The starting design is a 73-residue minibinder that lies against the tRNA 2-thiocytidine biosynthesis protein TtcA from Oribacterium parvum, of which the target sequence may be a single domain.

Target: MVMDPGYLPENRKMIEDNAKLLNIPITIFDANIYDYVFSQPKNPCYLCSRMRRGNLYAQAKALGCNKIALGHHFDDMIETVLISIIYGSQVRTMMPKLRSDNFEGMELIRPLYLVRESEIIRWKNYNRLEFLHCACRFTECSTVSDNSTSKRAEIKSLIAKLEKGNSQVPLNIFRSVHNIKLGAVIGYTLNGAQHSFLDDYDENPVTGADDGFN

Starting design: GEEEKKRKLYEAAKKSFPPLRPPSEMSEEDRRAFERIISNTAAQLKEIFPDEEVADEFLSNLKGLAFSHLNLN

The predicted pose of the binder on its target:
Amino acid sequence: MVMDPGYLPENRKMIEDNAKLLNIPITIFDANIYDYVFSQPKNPCYLCSRMRRGNLYAQAKALGCNKIALGHHFDDMIETVLISIIYGSQVRTMMPKLRSDNFEGMELIRPLYLVRESEIIRWKNYNRLEFLHCACRFTECSTVSDNSTSKRAEIKSLIAKLEKGNSQVPLNIFRSVHNIKLGAVIGYTLNGAQHSFLDDYDENPVTGADDGFN
Amino acid sequence: GEEEKKRKLYEAAKKSFPPLRPPSEMSEEDRRAFERIISNTAAQLKEIFPDEEVADEFLSNLKGLAFSHLNLN
């Protein structure tokens, strides 16, 4: 299933050509997202992303599906972690599986979650497939700032630089959110409520064994 | 059991990422990239669906997932 948010004709043709080469049955839905988003004064890339996901859920549900599968990969996840820490003051992750809040009975899954982007690119290049470099009409039609794209590009470069010095860096970032020391978490949000390590300190005191400074 | 499900998922991932050109033209780096895509996709599907059966139709369309992601970004 492919949603056409308002691509230029040459970009739509590339999607159709790639589907033919791979023998993938596709259904293209016209969502007219770019025209609506261009009419909005603020946050066009965020709004475009939200509208695309909502449309995918709606179309998949209308087809009788209970899941949508997205092609996010390992590098998307570790970039999300670092962006959330550095620019968002949070430890947020990209989940391999989650339930939709707004579309009852629908789930999102990410089957390529453990695959490196470089591996996908090498697969693409060996098969001589051409993919869209960037299909966003905002890049072509406007110089309006896109902080989320710029921050992801910056973080991608930082990870590449660190990986050059230590090949374990990408895996370390990935595993850091699988290995949180709960005995030393200062605070967290659950079900909309903020919690502190002081909430149950008398029963579960943090000790020197949990301290990370040495 | 789990061994059969693991092998089924691996074979499905392997079919989903075929070389479209003769395998004799693959570099060692190309072959390694294909193998890692296959093994890691199968591992992730097993984690996503620990106790659920995976539909054969979904498994046959896994290569479209990489296509969908790259075409949207």

All structures and binding outcomes here are computed, not measured. Residues belong to the binder unless marked as the target's.

A loop including Phe17, Leu20 and Arg21 drapes over target Trp123, Tyr126 and Asn127. The second helix rests Phe34 on the same two aromatic rings, while Asp30 and Arg36 form salt bridges with target Arg122 and Glu119, respectively. Leu65, in the third helix, sits among target Ala69, Leu70, Pro111 and Leu112, and a short C-terminal strand extends the interface. Each variant is made from and compared with the best design so far, called the working design.

Leu20Gln alters a loop residue that touches target Asn127 and hydrogen-bonds to it through the backbone. The substitution is predicted to impair binding. Glutamine keeps both interactions and reaches target Leu22, but Ile37 loses target Trp123. A polar amide may suit this partly nonpolar spot less well than leucine.

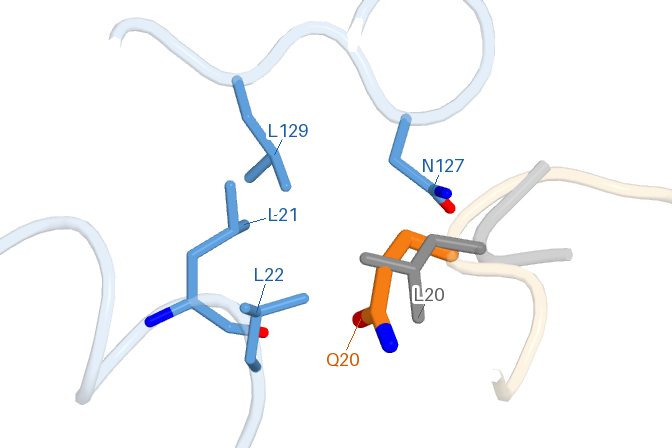
Leu20Gln, with the old side chain gray, the new one orange, and target Leu21, Leu22, Asn127 and Leu129 blue. Dashes in these pictures mark polar contacts in a single prediction; the text goes by what most predictions agree on, which may be fewer bonds.

In Asn40Tyr/Gln44Met/Leu72Met, Asn40 starts out hydrogen-bonded to the backbone of target Leu114, Gln44 lies against target Pro111, Tyr113 and Leu114, and Leu72 grazes target Tyr7. The combination is predicted to improve binding and becomes the working design. Tyr40 covers target Leu114 and Val115, Met44 adds target Pro96, and Met72 only brushes target Arg52. The less polar helix face probably suits this hydrophobic patch, though no single substitution can be credited.

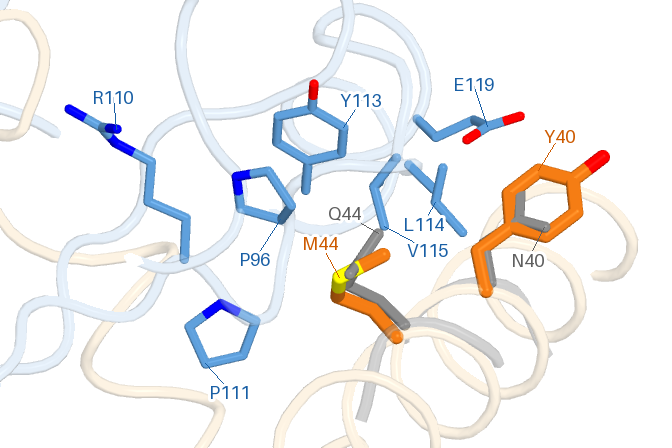
Asn40Tyr and Gln44Met beside target Pro96, Pro111, Tyr113, Leu114 and Val115.

Phe17Pro/Pro19Glu changes loop residues resting on target Trp123 and Tyr126, respectively. It is predicted to impair binding greatly. The binder can no longer be placed reliably, so its new contacts are unknown. Removing an aromatic ring and relocating a rigid proline could both disturb the loop.

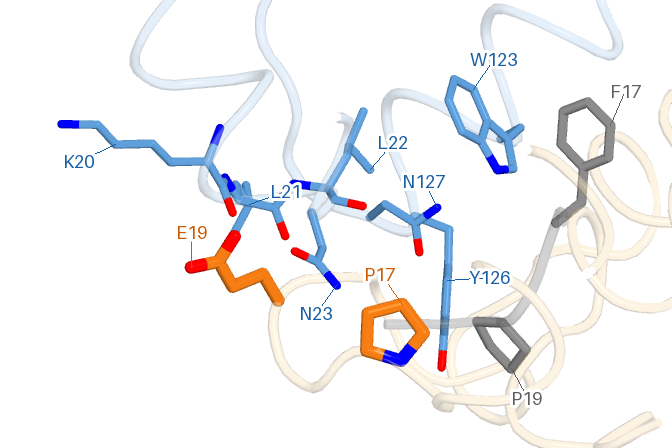
Phe17Pro/Pro19Glu laid onto the earlier pose, near target Trp123, Tyr126 and Asn127.

Ala66Pro/His69Phe acts where the working design has Ala66 against target Trp123, and His69 hydrogen-bonded to target Tyr7 and touching target Leu132. Predicted to improve binding, the pair is carried forward. Pro66 stays on target Trp123, Phe69 meets target His73 and Ile120, and the Pro18 backbone gains hydrogen bonds to target Trp123 and Asn127. Proline may stiffen its loop while phenylalanine buries more nonpolar surface, but their effects cannot be separated.

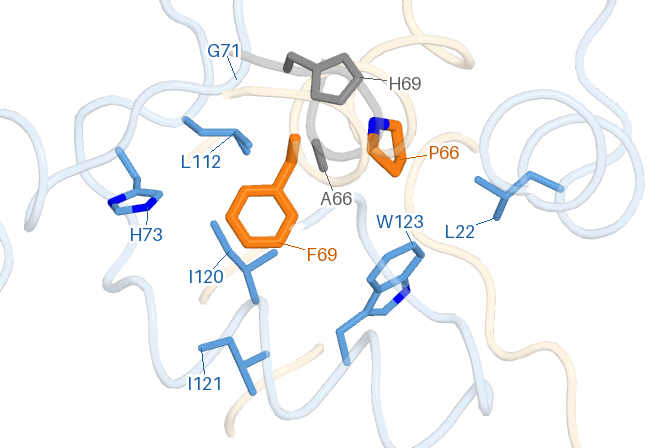
Ala66Pro/His69Phe near target His73, Ile120 and Trp123, with the old binder laid onto the new pose.

Phe34Val replaces the helix residue that lies against target Trp123 and Tyr126. This substitution alone is predicted to impair binding severely. Valine scarcely reaches the tryptophan and loses the tyrosine, and the Pro18 hydrogen bonds disappear. A short, branched side chain apparently cannot fill the space of the ring.

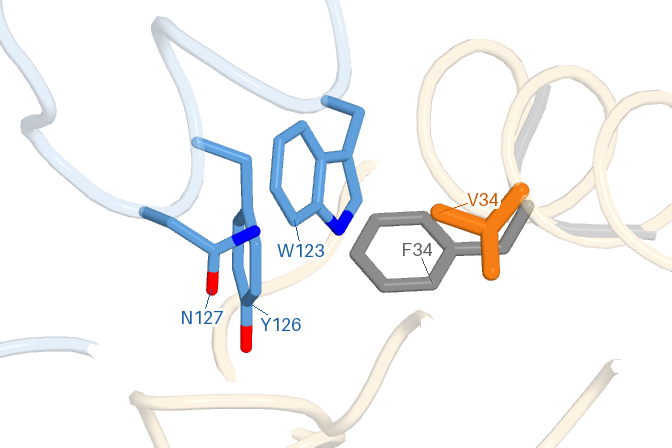
Phe34Val beside target Trp123, Tyr126 and Asn127.

Arg21Tyr/Pro22Ala/Leu70Ile spans two regions. Arg21 and Pro22 hydrogen-bond to target Tyr126, while Leu70 touches target Lys124, Leu129 and Phe131 and pairs its backbone with target Leu132. The variant is predicted to impair binding greatly. The binder shifts, and although Ala22 keeps its backbone hydrogen bond, neither Tyr21 nor Ile70 holds a stable contact. Losing either attachment could be responsible.

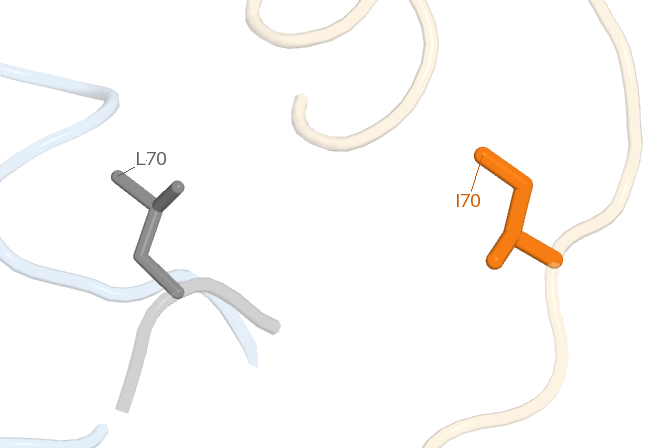
Leu70Ile, with the old binder laid onto the new pose and no target residue near enough to draw.

Phe17Arg/Arg21Gln replaces a ring lying on target Leu112 and Trp123, and an arginine bonded to target Tyr126 but close to the like charge of target Arg128. Together they are predicted to impair binding sharply, and no dependable pose emerges. Any relief of charge repulsion seems outweighed, perhaps by placing a new charge on a nonpolar surface.

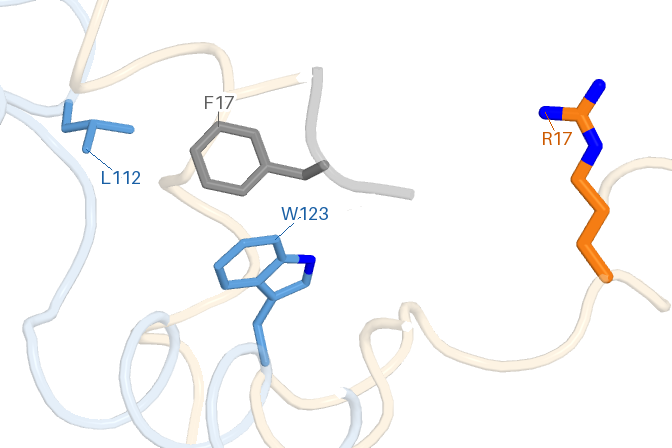
Phe17Arg laid onto the earlier pose, beside target Leu112 and Trp123.

In Pro23Phe/Met44Leu/Phe67Val, Pro23 initially skims target Tyr126, Met44 covers the patch around target Pro111, and Phe67 touches target Val2, Ile15, Asn18, Ala19 and Ile26. This set is predicted to impair binding heavily. Phe23 and Leu44 keep their predecessors' contacts, but Val67 finds no lasting partner, the pose moves, and Phe17 leaves target Leu112 and Trp123. The lost ring at position 67 is the likeliest cause, though it is not tested alone.

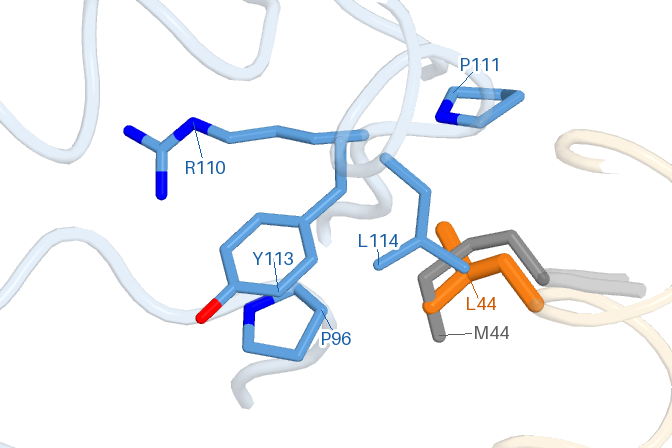
Met44Leu among target Pro96, Pro111, Tyr113 and Leu114.

Phe49Lys/Pro66Leu changes loop residues that touch target Lys67 and Trp123, respectively. The pair is predicted to impair binding. Leu66 adds target Leu112 and Ile120, but Lys49 puts a positive charge beside target Lys67. Repulsion, or a loop loosened by losing proline, may cost more than the extra packing returns.

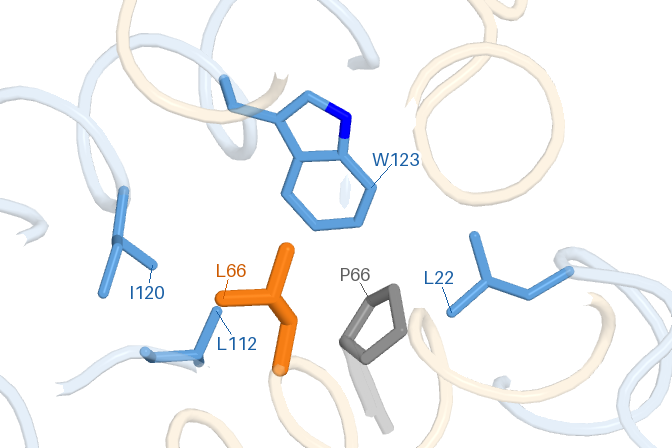
Pro66Leu near target Leu22, Leu112, Ile120 and Trp123.

Arg21Gln/Glu25Trp involves two neighbours of target Tyr126: Arg21 hydrogen-bonds to it, and Glu25 hardly reaches it. The variant is predicted to impair binding greatly, leaving the binder's placement uncertain. Arg21 has now been replaced in three unfavorable variants, which suggests that it matters, although other substitutions accompany it each time.

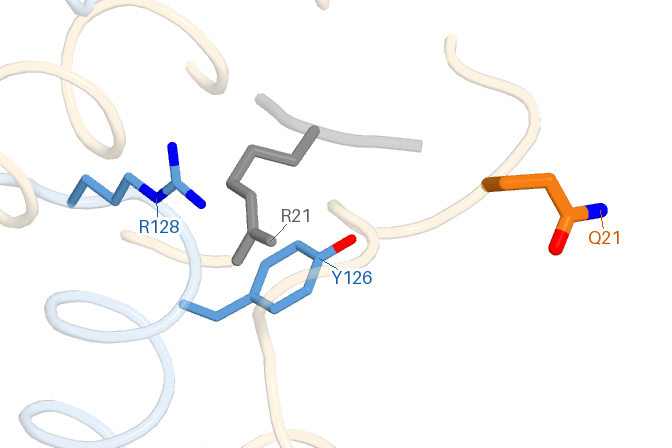
Arg21Gln laid onto the earlier pose, beside target Tyr126 and Arg128.

Asn71Phe alters a strand residue that touches target Ile15. It is predicted to improve binding and joins the working design. The pose shifts, with Phe71 settling among target Phe29, Leu56, Gln59, Ala60, Leu63, Cys65 and Ile68. Burying a ring in this largely hydrophobic pocket probably more than repays the Pro18 hydrogen bonds lost in the move.

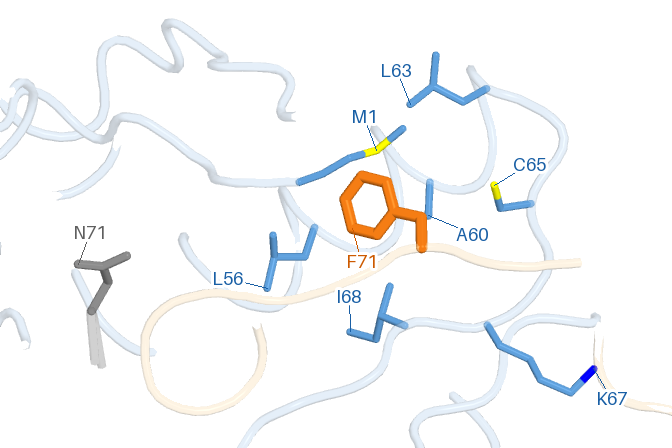
Asn71Phe near target Leu56, Ala60, Leu63, Cys65 and Ile68, with the old binder laid onto the new pose.

Leu20Tyr returns to the loop leucine, now against target Leu22 and Asn127. The substitution is predicted to impair binding severely. Tyrosine keeps those partners and adds target Trp123, yet Arg21 loses its hydrogen bond to the backbone of target Tyr126. Since glutamine also fares worse, the site seems to prefer both the size and the nonpolar character of leucine.

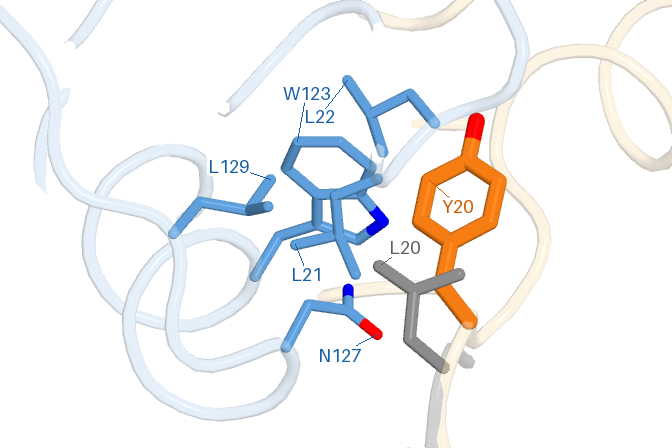
Leu20Tyr beside target Leu22, Trp123 and Asn127.

Phe69Lys exchanges a ring that, in the current pose, contacts target Met1, Val2, Met3, Leu56 and Leu70. It is predicted to impair binding greatly. Lys69 instead hydrogen-bonds to target His73 and forms a salt bridge with target Asp76. Meanwhile binder Leu70 loses its backbone pairing with target Ala69, and Phe71 loses target Phe29. The charge appears to find polar partners at the price of unseating the strand.

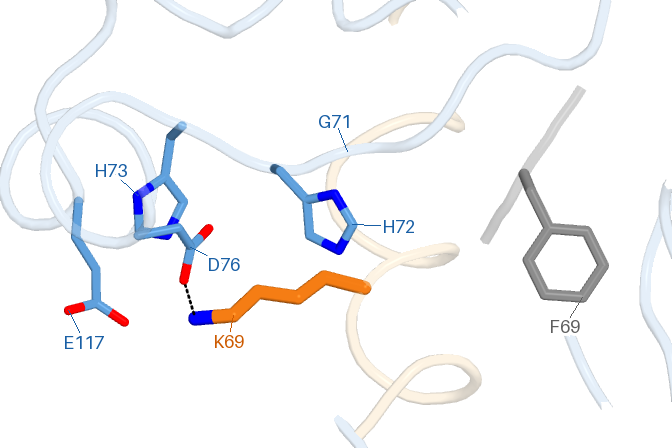
Phe69Lys near target Gly71, His73 and Asp76, with the old binder laid onto the new pose.

Glu29Pro/Leu65Asp affects two helices: Glu29 leans on target Arg122, and Leu65 sits among target Ala69, Leu70, Pro111 and Leu112. The combination is predicted to impair binding sharply. In a shifted pose, Pro29 retains its contact, while Asp65 leaves the hydrophobic site for target Ile24. Burying a carboxylate is costly, which may explain the move, though proline could also strain its helix.

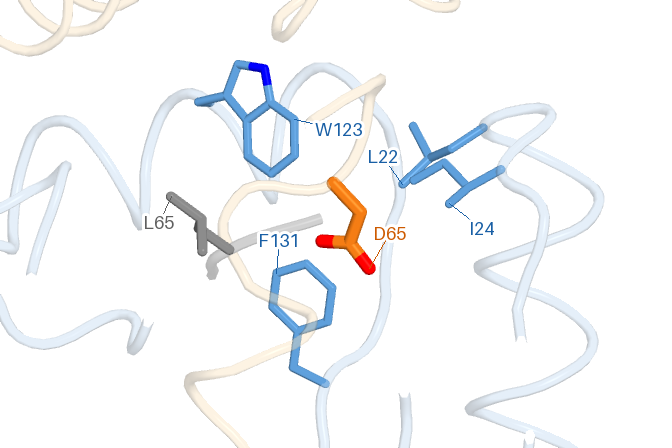
Leu65Asp near target Leu22, Ile24, Trp123 and Phe131, with the old binder laid onto the new pose.

Phe69Ser/Phe71Asn replaces both strand rings, one by the target's N-terminus and one in the pocket lined by target Phe29 and Leu63. This variant is predicted to impair binding. Ser69 hydrogen-bonds to the backbone of target Met1 and touches target Leu56, while Asn71 meets target Met1, Ala60 and Cys65. The new hydrogen bonds probably cannot make up for the lost hydrophobic burial.

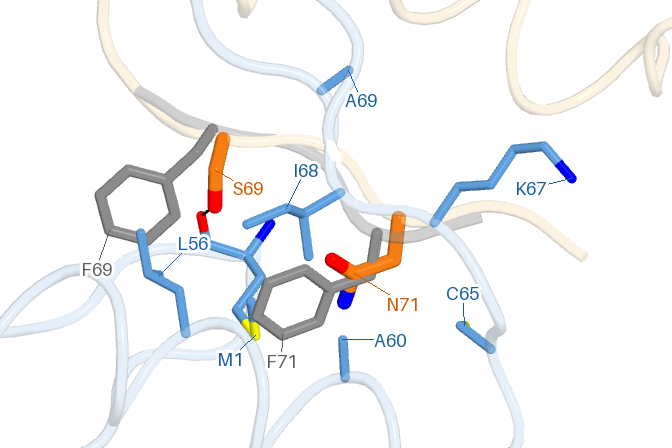
Phe69Ser/Phe71Asn beside target Met1, Leu56, Ala60 and Cys65.

Phe17Leu/Tyr40Asp changes one ring on target Trp123 and another on target Leu114 and Val115. The pair is predicted to impair binding heavily. The binder shifts, Leu17 makes no consistent contact, and Asp40 keeps target Leu114 but lies near the like charge of target Glu119. Lost aromatic packing and repulsion are both plausible causes.

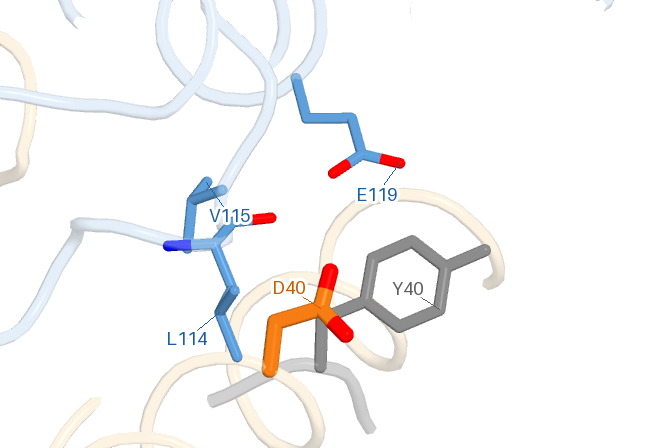
Tyr40Asp beside target Leu114, Val115 and Glu119.

The best design overall carries Asn40Tyr/Gln44Met/Ala66Pro/His69Phe/Asn71Phe/Leu72Met. Together these substitutions are predicted to improve binding greatly over the start, and the interface is modelled with confidence.

Final design: GEEEKKRKLYEAAKKSFPPLRPPSEMSEEDRRAFERIISYTAAMLKEIFPDEEVADEFLSNLKGLPFSFLFMN

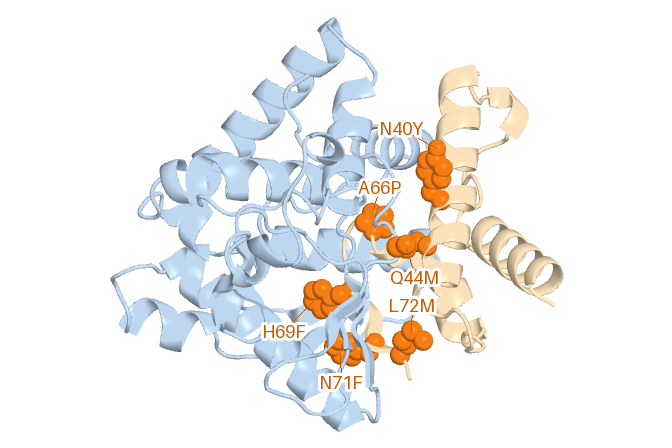
The final complex, with the target pale blue, the binder pale orange and side chains that differ from the start as orange spheres.

The predictions favor a binder that covers three largely nonpolar regions of this target. Around target Trp123, Tyr126 and Asn127, they favor an aromatic ring at position 34 and leucine at 20, both supported by single substitutions. Phe17, Arg21 and Pro66 also appear useful there, on evidence from combined changes. Along target Pro111 to Val115, they favor hydrophobic or aromatic side chains such as Tyr40, Met44 and Leu65, again judged from combinations. Around target Leu56, they favor phenylalanine at 69 and 71, each tested alone, on a strand whose backbone pairs with target Asn66, Lys67 and Ala69. A ring at position 67 also seems worth keeping. The salt bridges of Asp30 and Arg36 persist in the final model but are untested.

The predictions argue against shrinking the aromatic anchors, putting charges at nonpolar positions such as 17, 65 and 69, and probably against adding like charges beside target Lys67 or Glu119. An extra contact or salt bridge is not expected to help when it disturbs the packing and backbone hydrogen bonds already in place.